# Tuning a nanobody against a thioredoxin family protein

The target is a thioredoxin family protein from Comamonadaceae, and the sequence shown may be one domain of it. The binding site spans a strand with exposed backbone groups, a helix with several hydrophobic side chains, and the loop after that helix.

Target sequence: MDEGTREIGPRLWVIALCAGWCGVCRDWRPAFLATARAHPEWRFAWVDVEDEDEAMGGVDITTFPSVLIARGREALFFGAIGPSQAALERLASALENQPALLPGDAQALLERLLPEVLPRTST

Starting nanobody (VHH): DVQLQESGGGLVQAGGSLRLSCAASGSISDFYIMGWWRQAPGKEREFVARIQNGDTTYLADSVKGRFTISIDSAENTLALQMNRLKPEDTAVYYCFAVSSNQYWGQGTQVTVSS

This is the structural model for those sequences.
């Protein structure tokens, strides 16, 4: 891994998928933001799934918090995560070097979020 | 620290079946993702299948309908059921898992003869 060569490849997106009514999500947000500060090489967004209902496109989040992790425009992971900075960092790091996958719902969700939602919700 | 150990590889004729297992030294329920990758001689490592939270599975197009990935809670193992095997399935198969760290097994050889 070449730590100093960010310009060569697309940056990782780490996207929280949470709801305002979720207490675990509210408690987790400081750890999410601390992770963002610790990793300026990655891009972070905090998405409220009810505010962004149209972009969610019928995708159902049954367990909070959940994350969508992508490299550029390629979805790598979509699912629940334990609400800690360490868990988030290790999952994102493990996925950063994985070959891209073509998952159906996760890839489609990423494509709907990228143009407007992610720029507006970036932290 | 978690260790992953693959088993179940071997030689099988085309059209046959094999079941690979991946045993973990810690609780398999602690992983966010587990999966299988394979590497044939002279080729890049390629994705085969993965399972993640909420029992969501993804399979490579080349194995859909033939392979099934599952977790065996009683045995604390990840399994890959491989049916209707083809010579192009010949490869070393690696178990992969992510929790507090990422882990790879050492691989198990699968050879499919025509």
């Amino acid at each position: 891994m070449d730590e100093g060569t960010r310009e060569i490849g697309p940056r990782l997106w780490v996207i929280a998928l949470c709801a305002g009514w979720c207490g675990v999500c509210r408690d987790w947000r400081p750890a999410f933001l601390a992770t963002a500060r610790a990793h300026p090489e990655w891009r972070f967004a905090w998405v409220d799934v009810e505010d962004e209902d149209e972009a969610m496109g019928g995708v159902d989040i049954t367990t909070f918090p959940s994350v969508l992790i992508a490299r550029g425009r390629e979805a790598l992971f979509f699912g629940a995560i334990g609400p800690s900075q360490a868990a988030l960092e290790r999952l994102a790091s493990a996925l950063e070097n994985q070959p891209a996958l073509l998952p159906g719902d996760a890839q489609a969700l990423l494509e709907r979020l990228l143009p407007e939602v992610l720029p507006r919700t970036s932290t | 620290d978690v260790q992953l150990q693959e088993s179940g590889g071997g030689l099988v004729q085309a059209g046959g079946s094999l079941r690979l297992s991946c045993a973990a030294s810690g609780s398999i329920s602690d992983f966010y993702i587990m999966g299988w990758w394979r590497q044939a001689p002279g080729k890049e490592r390629e994705f085969v299948a993965r399972i993640q939270n909420g029992d969501t599975t993804y399979l490579a197009d080349s194995v859909k309908g033939r392979f099934t990935i599952s977790i065996d809670s009683a045995e604390n193992t990840l399994a890959l059921q491989m049916n209707r095997l083809k010579p192009e399935d010949t490869a070393v198969y690696y178990c992969f898992a992510v929790s507090s760290n990422q882990y790879w097994g050492q691989g198990t050889q699968v050879t499919v003869s025509s």

Residues are numbered sequentially along each chain, not by an antibody scheme. At the start, the binder's CDR1 and CDR2 loops surround target Phe77, CDR3 meets the helix, and framework residues Trp37 and Phe47 rest on the target's loop.

Every structure and change in binding here is a computed prediction, with nothing measured. Each variant is made from the running best and compared with it.

## CDR1 between strand and helix

The first variant changes binder Tyr32 to Trp. The tyrosine lies against target Phe77, Ile81 and Ala87. On a quick pass, the mutation seems to hurt predicted binding, so the starting design stays. The variant has no reliable modelled pose, and crowding by the larger indole ring is only a guess at the cause.

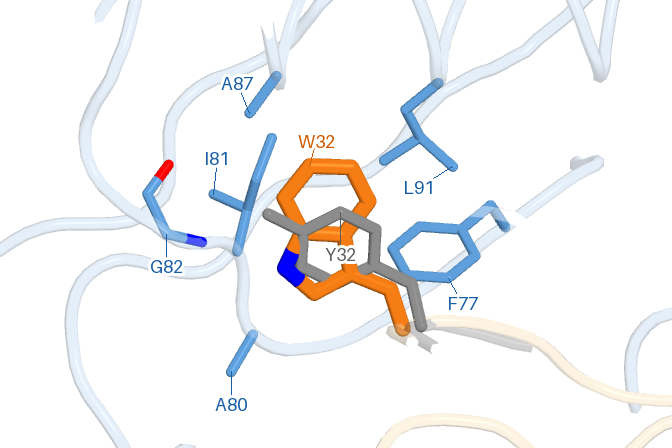
Tyr32 to Trp, with the old side chain in gray, the new one in orange and target residues, including Phe77, Ile81 and Ala87, in blue. Here and below, any dashes link polar atoms that lie close in one sampled model; the discussion ignores those that don't recur across predictions.

Binder Ile33 to Glu puts a charge in place of a hydrophobic side chain that touches target Phe77 and Leu95. Next to the running best, this variant is predicted to bind far better, and it is carried forward.

Glu33 hydrogen bonds to target Gln98, which binder Phe47 now touches too. Meanwhile, binder Arg50 loses its hydrogen bond to the backbone of target Leu76, and binder Val98 leaves target Ala94. The gain may come from the nanobody settling differently around Gln98, whose amide is a good partner for a carboxylate.

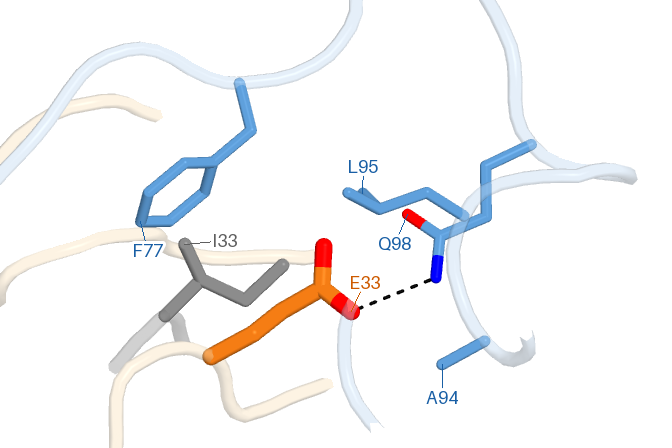
Ile33 to Glu, with target Phe77, Ala94, Leu95 and Gln98.

## CDR2 along the strand

In the new running best, binder Gln52 touches target Phe77 and hydrogen bonds to the backbone of target Leu76. Changing Gln52 to Glu is predicted to render the binder far less potent at binding, and glutamine stays. No dependable pose emerges. Glutamate cannot donate a hydrogen bond to a backbone carbonyl, and it adds a second negative charge alongside binder Glu33; either could contribute.

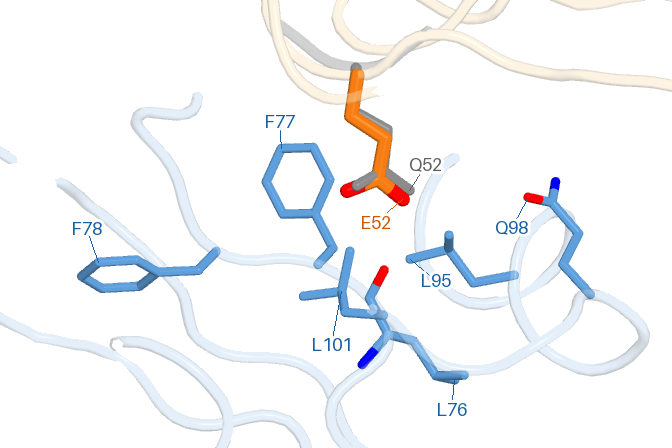
Gln52 to Glu, laid onto the earlier design's pose, with target Leu76, Phe77 and Phe78.

The next variant pairs binder Glu33 to Lys with Asn53 to Asp. Glu33 bonds to target Gln98, while Asn53 touches target Phe77 and bonds to the backbone of target Phe78. In this variant, predicted recognition of the target is much poorer, and neither mutation is kept. The complex cannot be placed with confidence. A charge reversal and the loss of an amide donor could each disrupt a bond, but their effects cannot be separated.

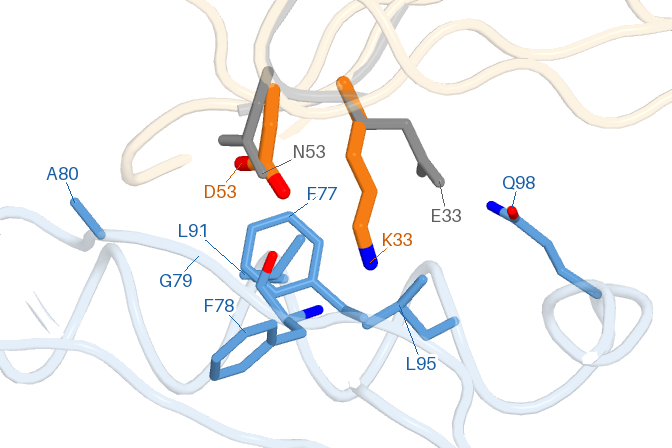
Glu33 to Lys and Asn53 to Asp, laid onto the earlier design's pose, with target Phe77, Phe78 and Gln98.

## The target's loop and helix

Binder Tyr58 to Val replaces a ring resting on target Pro99 with a small branched side chain. Assessed against the target, the variant shows a large gain in predicted affinity and becomes the running best.

Val58 touches both Pro99 and Leu101 of the target. Binder Arg50 also regains its bond to the target's Leu76 backbone and lies against Gln98. A compact hydrophobic residue probably lets the loop fit more closely, helping its neighbour as well.

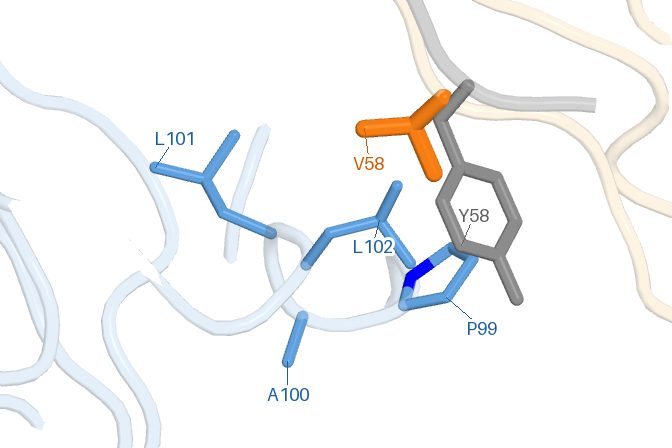
Tyr58 to Val, with target Pro99, Ala100, Leu101 and Leu102.

Binder Glu33 to Leu comes together with Ser100 to Asp. Glu33 bonds to target Gln98, and Ser100 only grazes target Ser84, Ala86, Ala87 and Arg90. At first look, the pair seems to help predicted binding, and both are carried forward.

Leu33 nestles among target Phe77, Leu91 and Leu95, while Asp100 remains as peripheral as the serine. Other gains include binder Trp37 against target Gln98 and binder Arg50 against target Leu95. Filling the hydrophobic patch is a plausible explanation, but this variant cannot assign the benefit to either mutation.

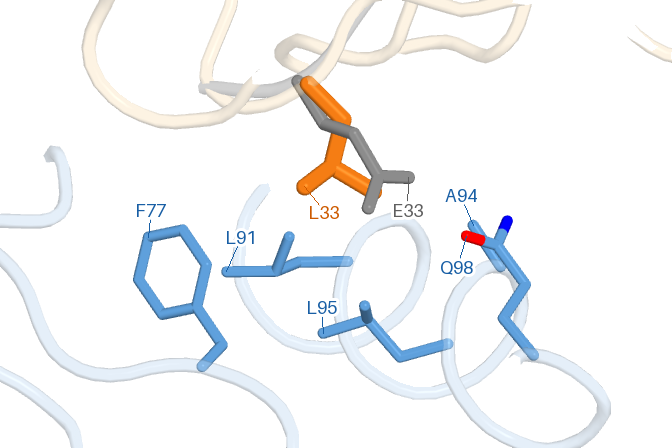
Glu33 to Leu, with target Phe77, Leu91, Leu95 and Gln98.

## CDR2 and the target's backbone

Binder Gln52 to Glu is now tried in a setting where the glutamine touches only target Phe77. Compared with the running best, the variant is expected to bind about equally well, and it is not adopted.

Glu52 keeps the Phe77 contact. Binder Asn53 shifts its hydrogen bond from the backbone of target Phe78 to that of Ala80, and binder Asp100 bonds to target Ser84. The contrast with the earlier attempt shows that context matters: glutamate may be tolerated because Glu33 is gone, or because position 52 no longer supplies a bond to the target's backbone.

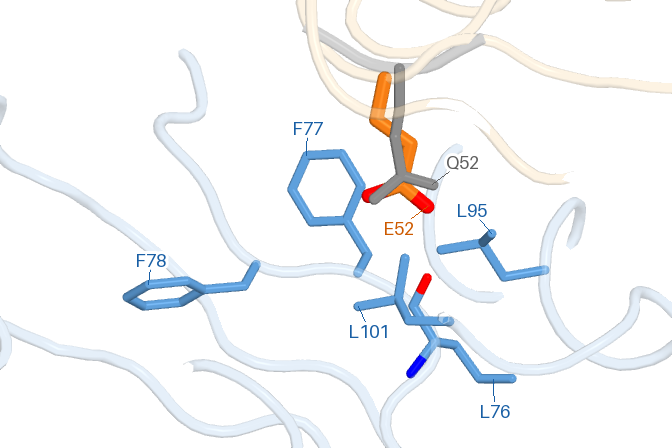
Gln52 to Glu, with target Leu76, Phe77, Phe78 and Leu95.

Binder Arg50 to Lys keeps the positive charge but changes the group carrying it. The arginine hydrogen bonds to target Gln98 and the backbones of Leu76 and Pro99, and it lies against Leu95 and Gln98. The mutation is predicted to leave the binder much less potent at binding, so arginine stays.

Lys50 retains only the Gln98 interactions. Arginine's broad guanidinium group can donate hydrogen bonds in several directions, and lysine's single amine apparently cannot bridge strand and loop in the same way.

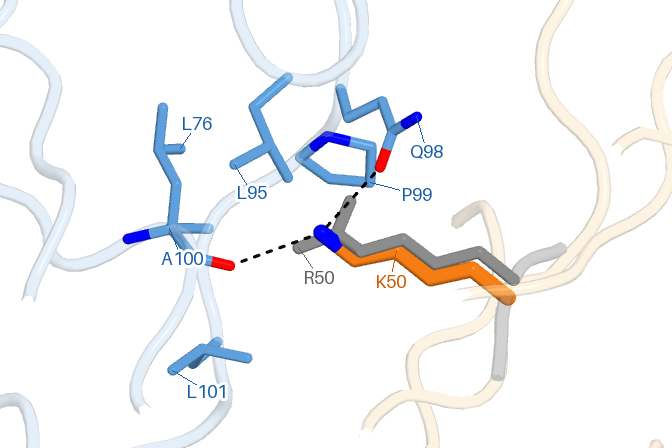
Arg50 to Lys, with target Leu76, Leu95, Gln98 and Pro99.

## The rim in CDR3 and CDR2

Binder Asn101 to Leu alters a residue that just brushes target Arg90. In this variant, modelled recognition is intact but no better, and the running best stands. Leucine makes the same glancing contact, so it probably buries little of its hydrophobic surface.

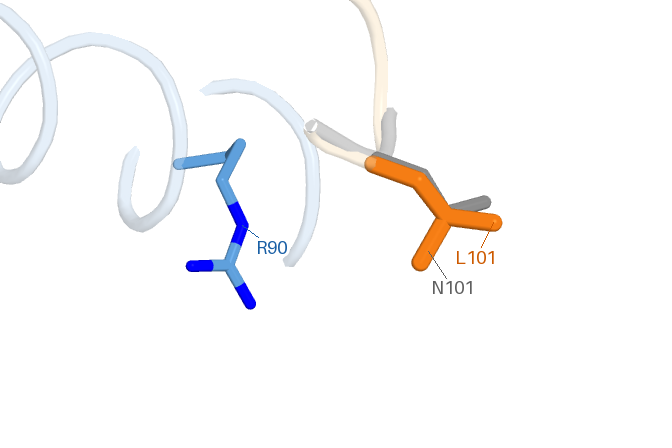
Asn101 to Leu, with target Arg90.

Binder Asp55 to Thr removes a charge from a position with no persistent target contact. The computed result is essentially no change in affinity, and aspartate stays. Threonine also finds no partner, and a new bond from binder Asp100 to target Ser84 brings no evident benefit.

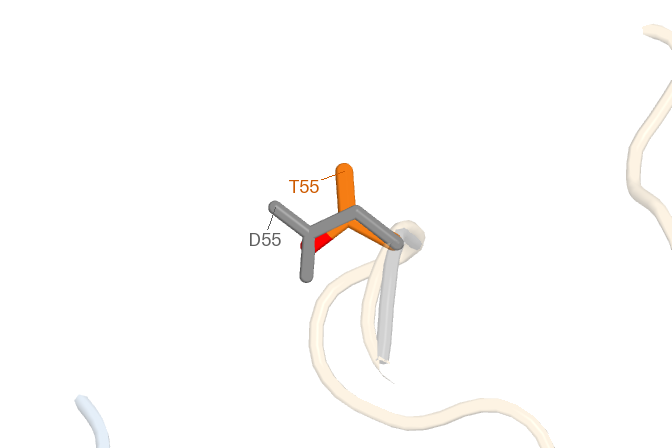
Asp55 to Thr, with no target residue close enough to be drawn.

Binder Asp100 to Thr changes the residue skimming target Ser84, Ala86, Ala87 and Arg90. The mutation seems neutral for predicted binding and is not kept. Threonine skims the same residues. The charge thus looks dispensable, which points indirectly to Leu33 as the more useful half of the earlier pair.

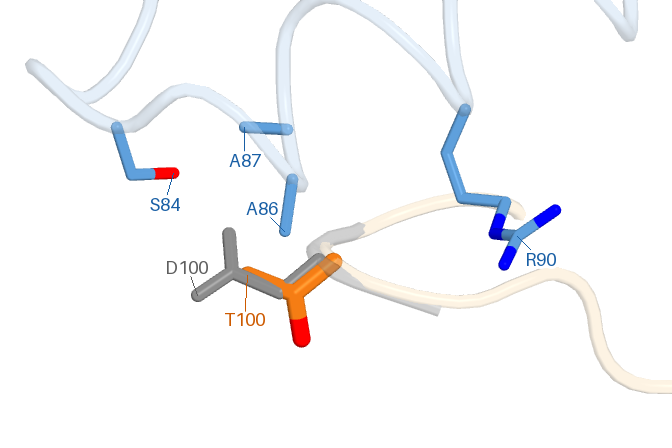
Asp100 to Thr, with target Ser84, Ala86, Ala87 and Arg90.

## Around target Phe77 and along CDR1

Binder Tyr32 to Ser shrinks a residue that touches target Phe77, Ile81, Ala87 and Leu91 and hydrogen bonds to the Gly82 backbone. Beside the running best, the variant is predicted to bind about as well, and tyrosine stays. Ser32 keeps only the Phe77 contact. The contacts do not explain why losing so much costs so little.

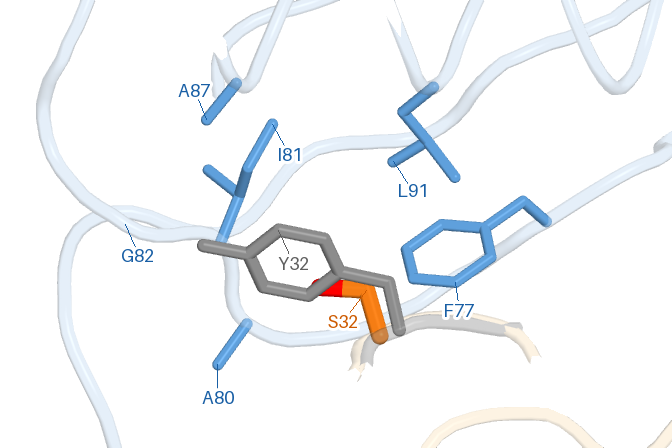
Tyr32 to Ser, with target Phe77, Ile81, Gly82, Ala87 and Leu91.

Binder Gln52 to Tyr puts an aromatic ring where glutamine touches target Phe77. This is expected to make the binder far less potent at binding, and it is dropped.

Tyr52 touches target Phe77 and Leu101 and bonds to the Phe78 backbone, while binder Asn53 loses its own bond there. The ring may push CDR2 out of a better arrangement. That lost bond is unlikely to be the whole reason, since the neutral Glu52 variant also loses it, though there Asn53 finds another partner.

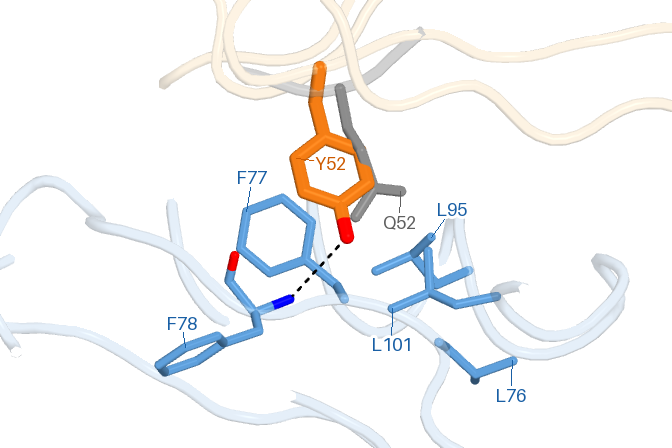
Gln52 to Tyr, with target Phe77, Phe78 and Leu101.

Binder Asp30 to Ser changes a CDR1 residue with no lasting hold on the target. Predicted recognition is about the same, and the running best stands. Serine makes no stable contact either, which probably explains the indifference.

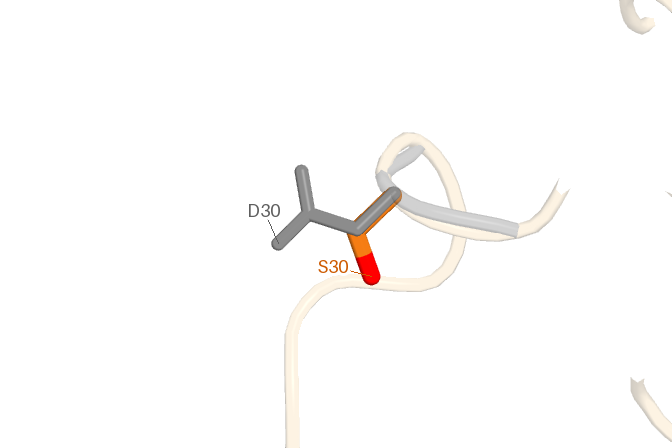
Asp30 to Ser, with no target residue near enough to be shown.

Binder Tyr32 to Leu exchanges the ring spanning strand and helix, along with its bond to target Gly82, for an aliphatic side chain. Against the target, the variant shows no real change in computed affinity and is not adopted. Leu32 touches target Ile81 and Leu91. Together with serine, this suggests that position 32 needs neither the ring nor that bond.

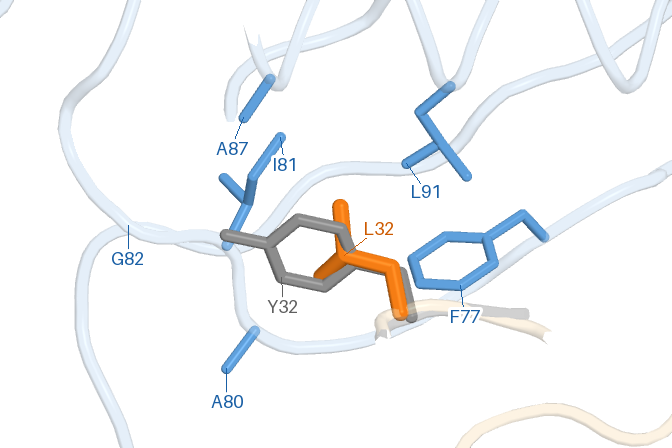
Tyr32 to Leu, with target Phe77, Ile81, Gly82 and Leu91.

Binder Ile28 to Val trims one carbon from a residue with no regular target contact. The trim appears neutral for predicted binding, and isoleucine stays. Valine likewise sits outside the interface.

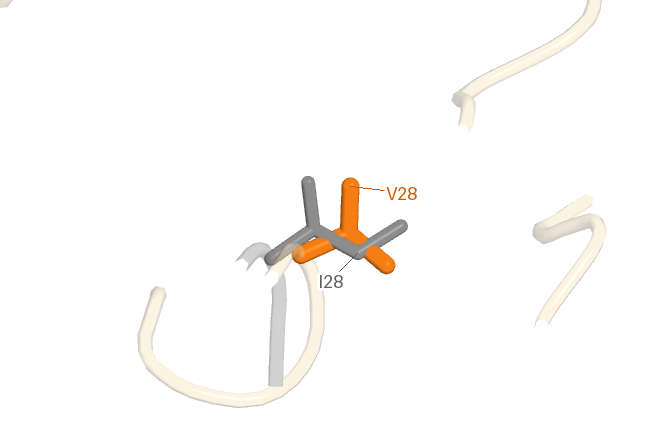
Ile28 to Val, with no target residue within drawing range.

## Facing the loop and the hydrophobic patch

Binder Val58 to Tyr restores the starting residue where valine touches target Pro99 and Leu101. Next to the running best, this variant is predicted to bind far worse, so valine stays. Tyr58 reaches target Leu101 and Leu102 but leaves Pro99. The swap favors valine in both directions and in different backgrounds, supporting the idea that the ring fits this loop poorly.

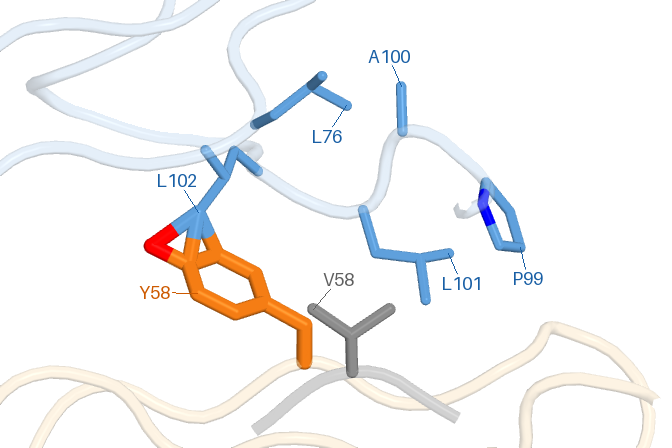
Val58 to Tyr, with target Pro99, Leu101 and Leu102.

Binder Leu33 to Thr places a smaller, polar side chain where leucine meets target Phe77, Leu91 and Leu95. It is predicted to leave the binder about equally potent at binding, and leucine stays. Thr33 makes only faint contact with target Leu91. The contacts do not account for this tolerance, which cautions against crediting the earlier gain to hydrophobic packing alone.

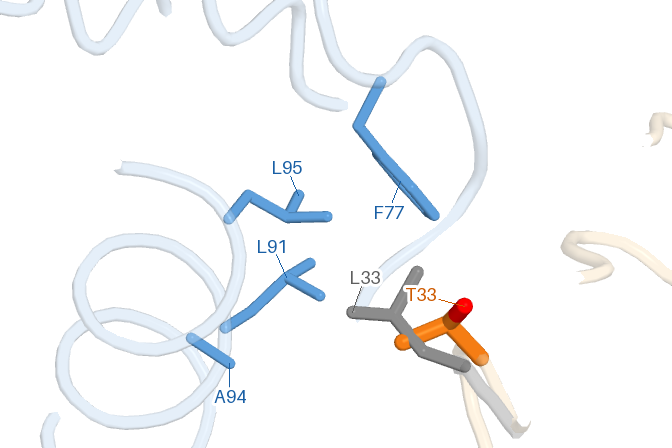
Leu33 to Thr, with target Phe77, Leu91, Ala94 and Leu95.

## The whole interface

The overall best design carries Ile33 to Leu (by way of Glu), Tyr58 to Val and Ser100 to Asp. It is predicted to bind far better than the start, and its interface is modelled with confidence.

Final sequence: DVQLQESGGGLVQAGGSLRLSCAASGSISDFYLMGWWRQAPGKEREFVARIQNGDTTVLADSVKGRFTISIDSAENTLALQMNRLKPEDTAVYYCFAVSDNQYWGQGTQVTVSS

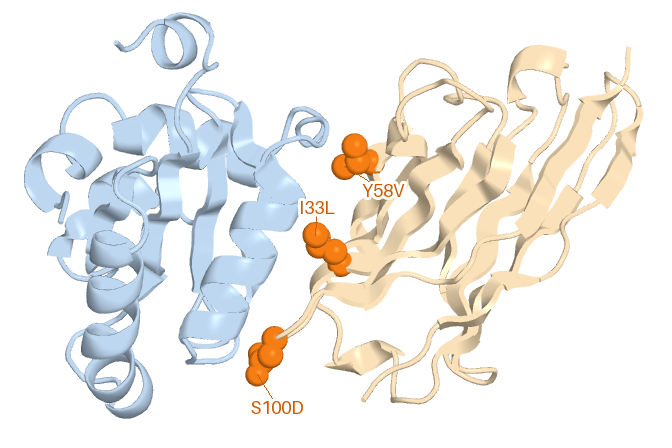
The final complex, with the target in pale blue, the binder in pale orange and the side chains that differ from the start as orange spheres.

The predictions most clearly favor arginine at binder position 50, bridging the target's strand and loop, and compact, hydrophobic valine at 58, against target Pro99 and Leu101. Along the strand they favor the binder's modest polar Gln52 and Asn53, although Asn53 is never changed alone. Binder Trp37, Phe47 and Val98 add packing but are untested.

Leucine at binder position 33 suits the patch around target Phe77, though threonine does about as well. Position 32 accepts tyrosine, leucine or serine, and the mutations tried singly at 28, 30, 55, 100 and 101 make little difference.

The predictions argue against lysine at 50 and bulky rings at 52 and 58. In the backgrounds tried, they also disfavor tryptophan at 32, glutamate at 52 in the earlier Glu33 design, and Lys33 paired with Asp53.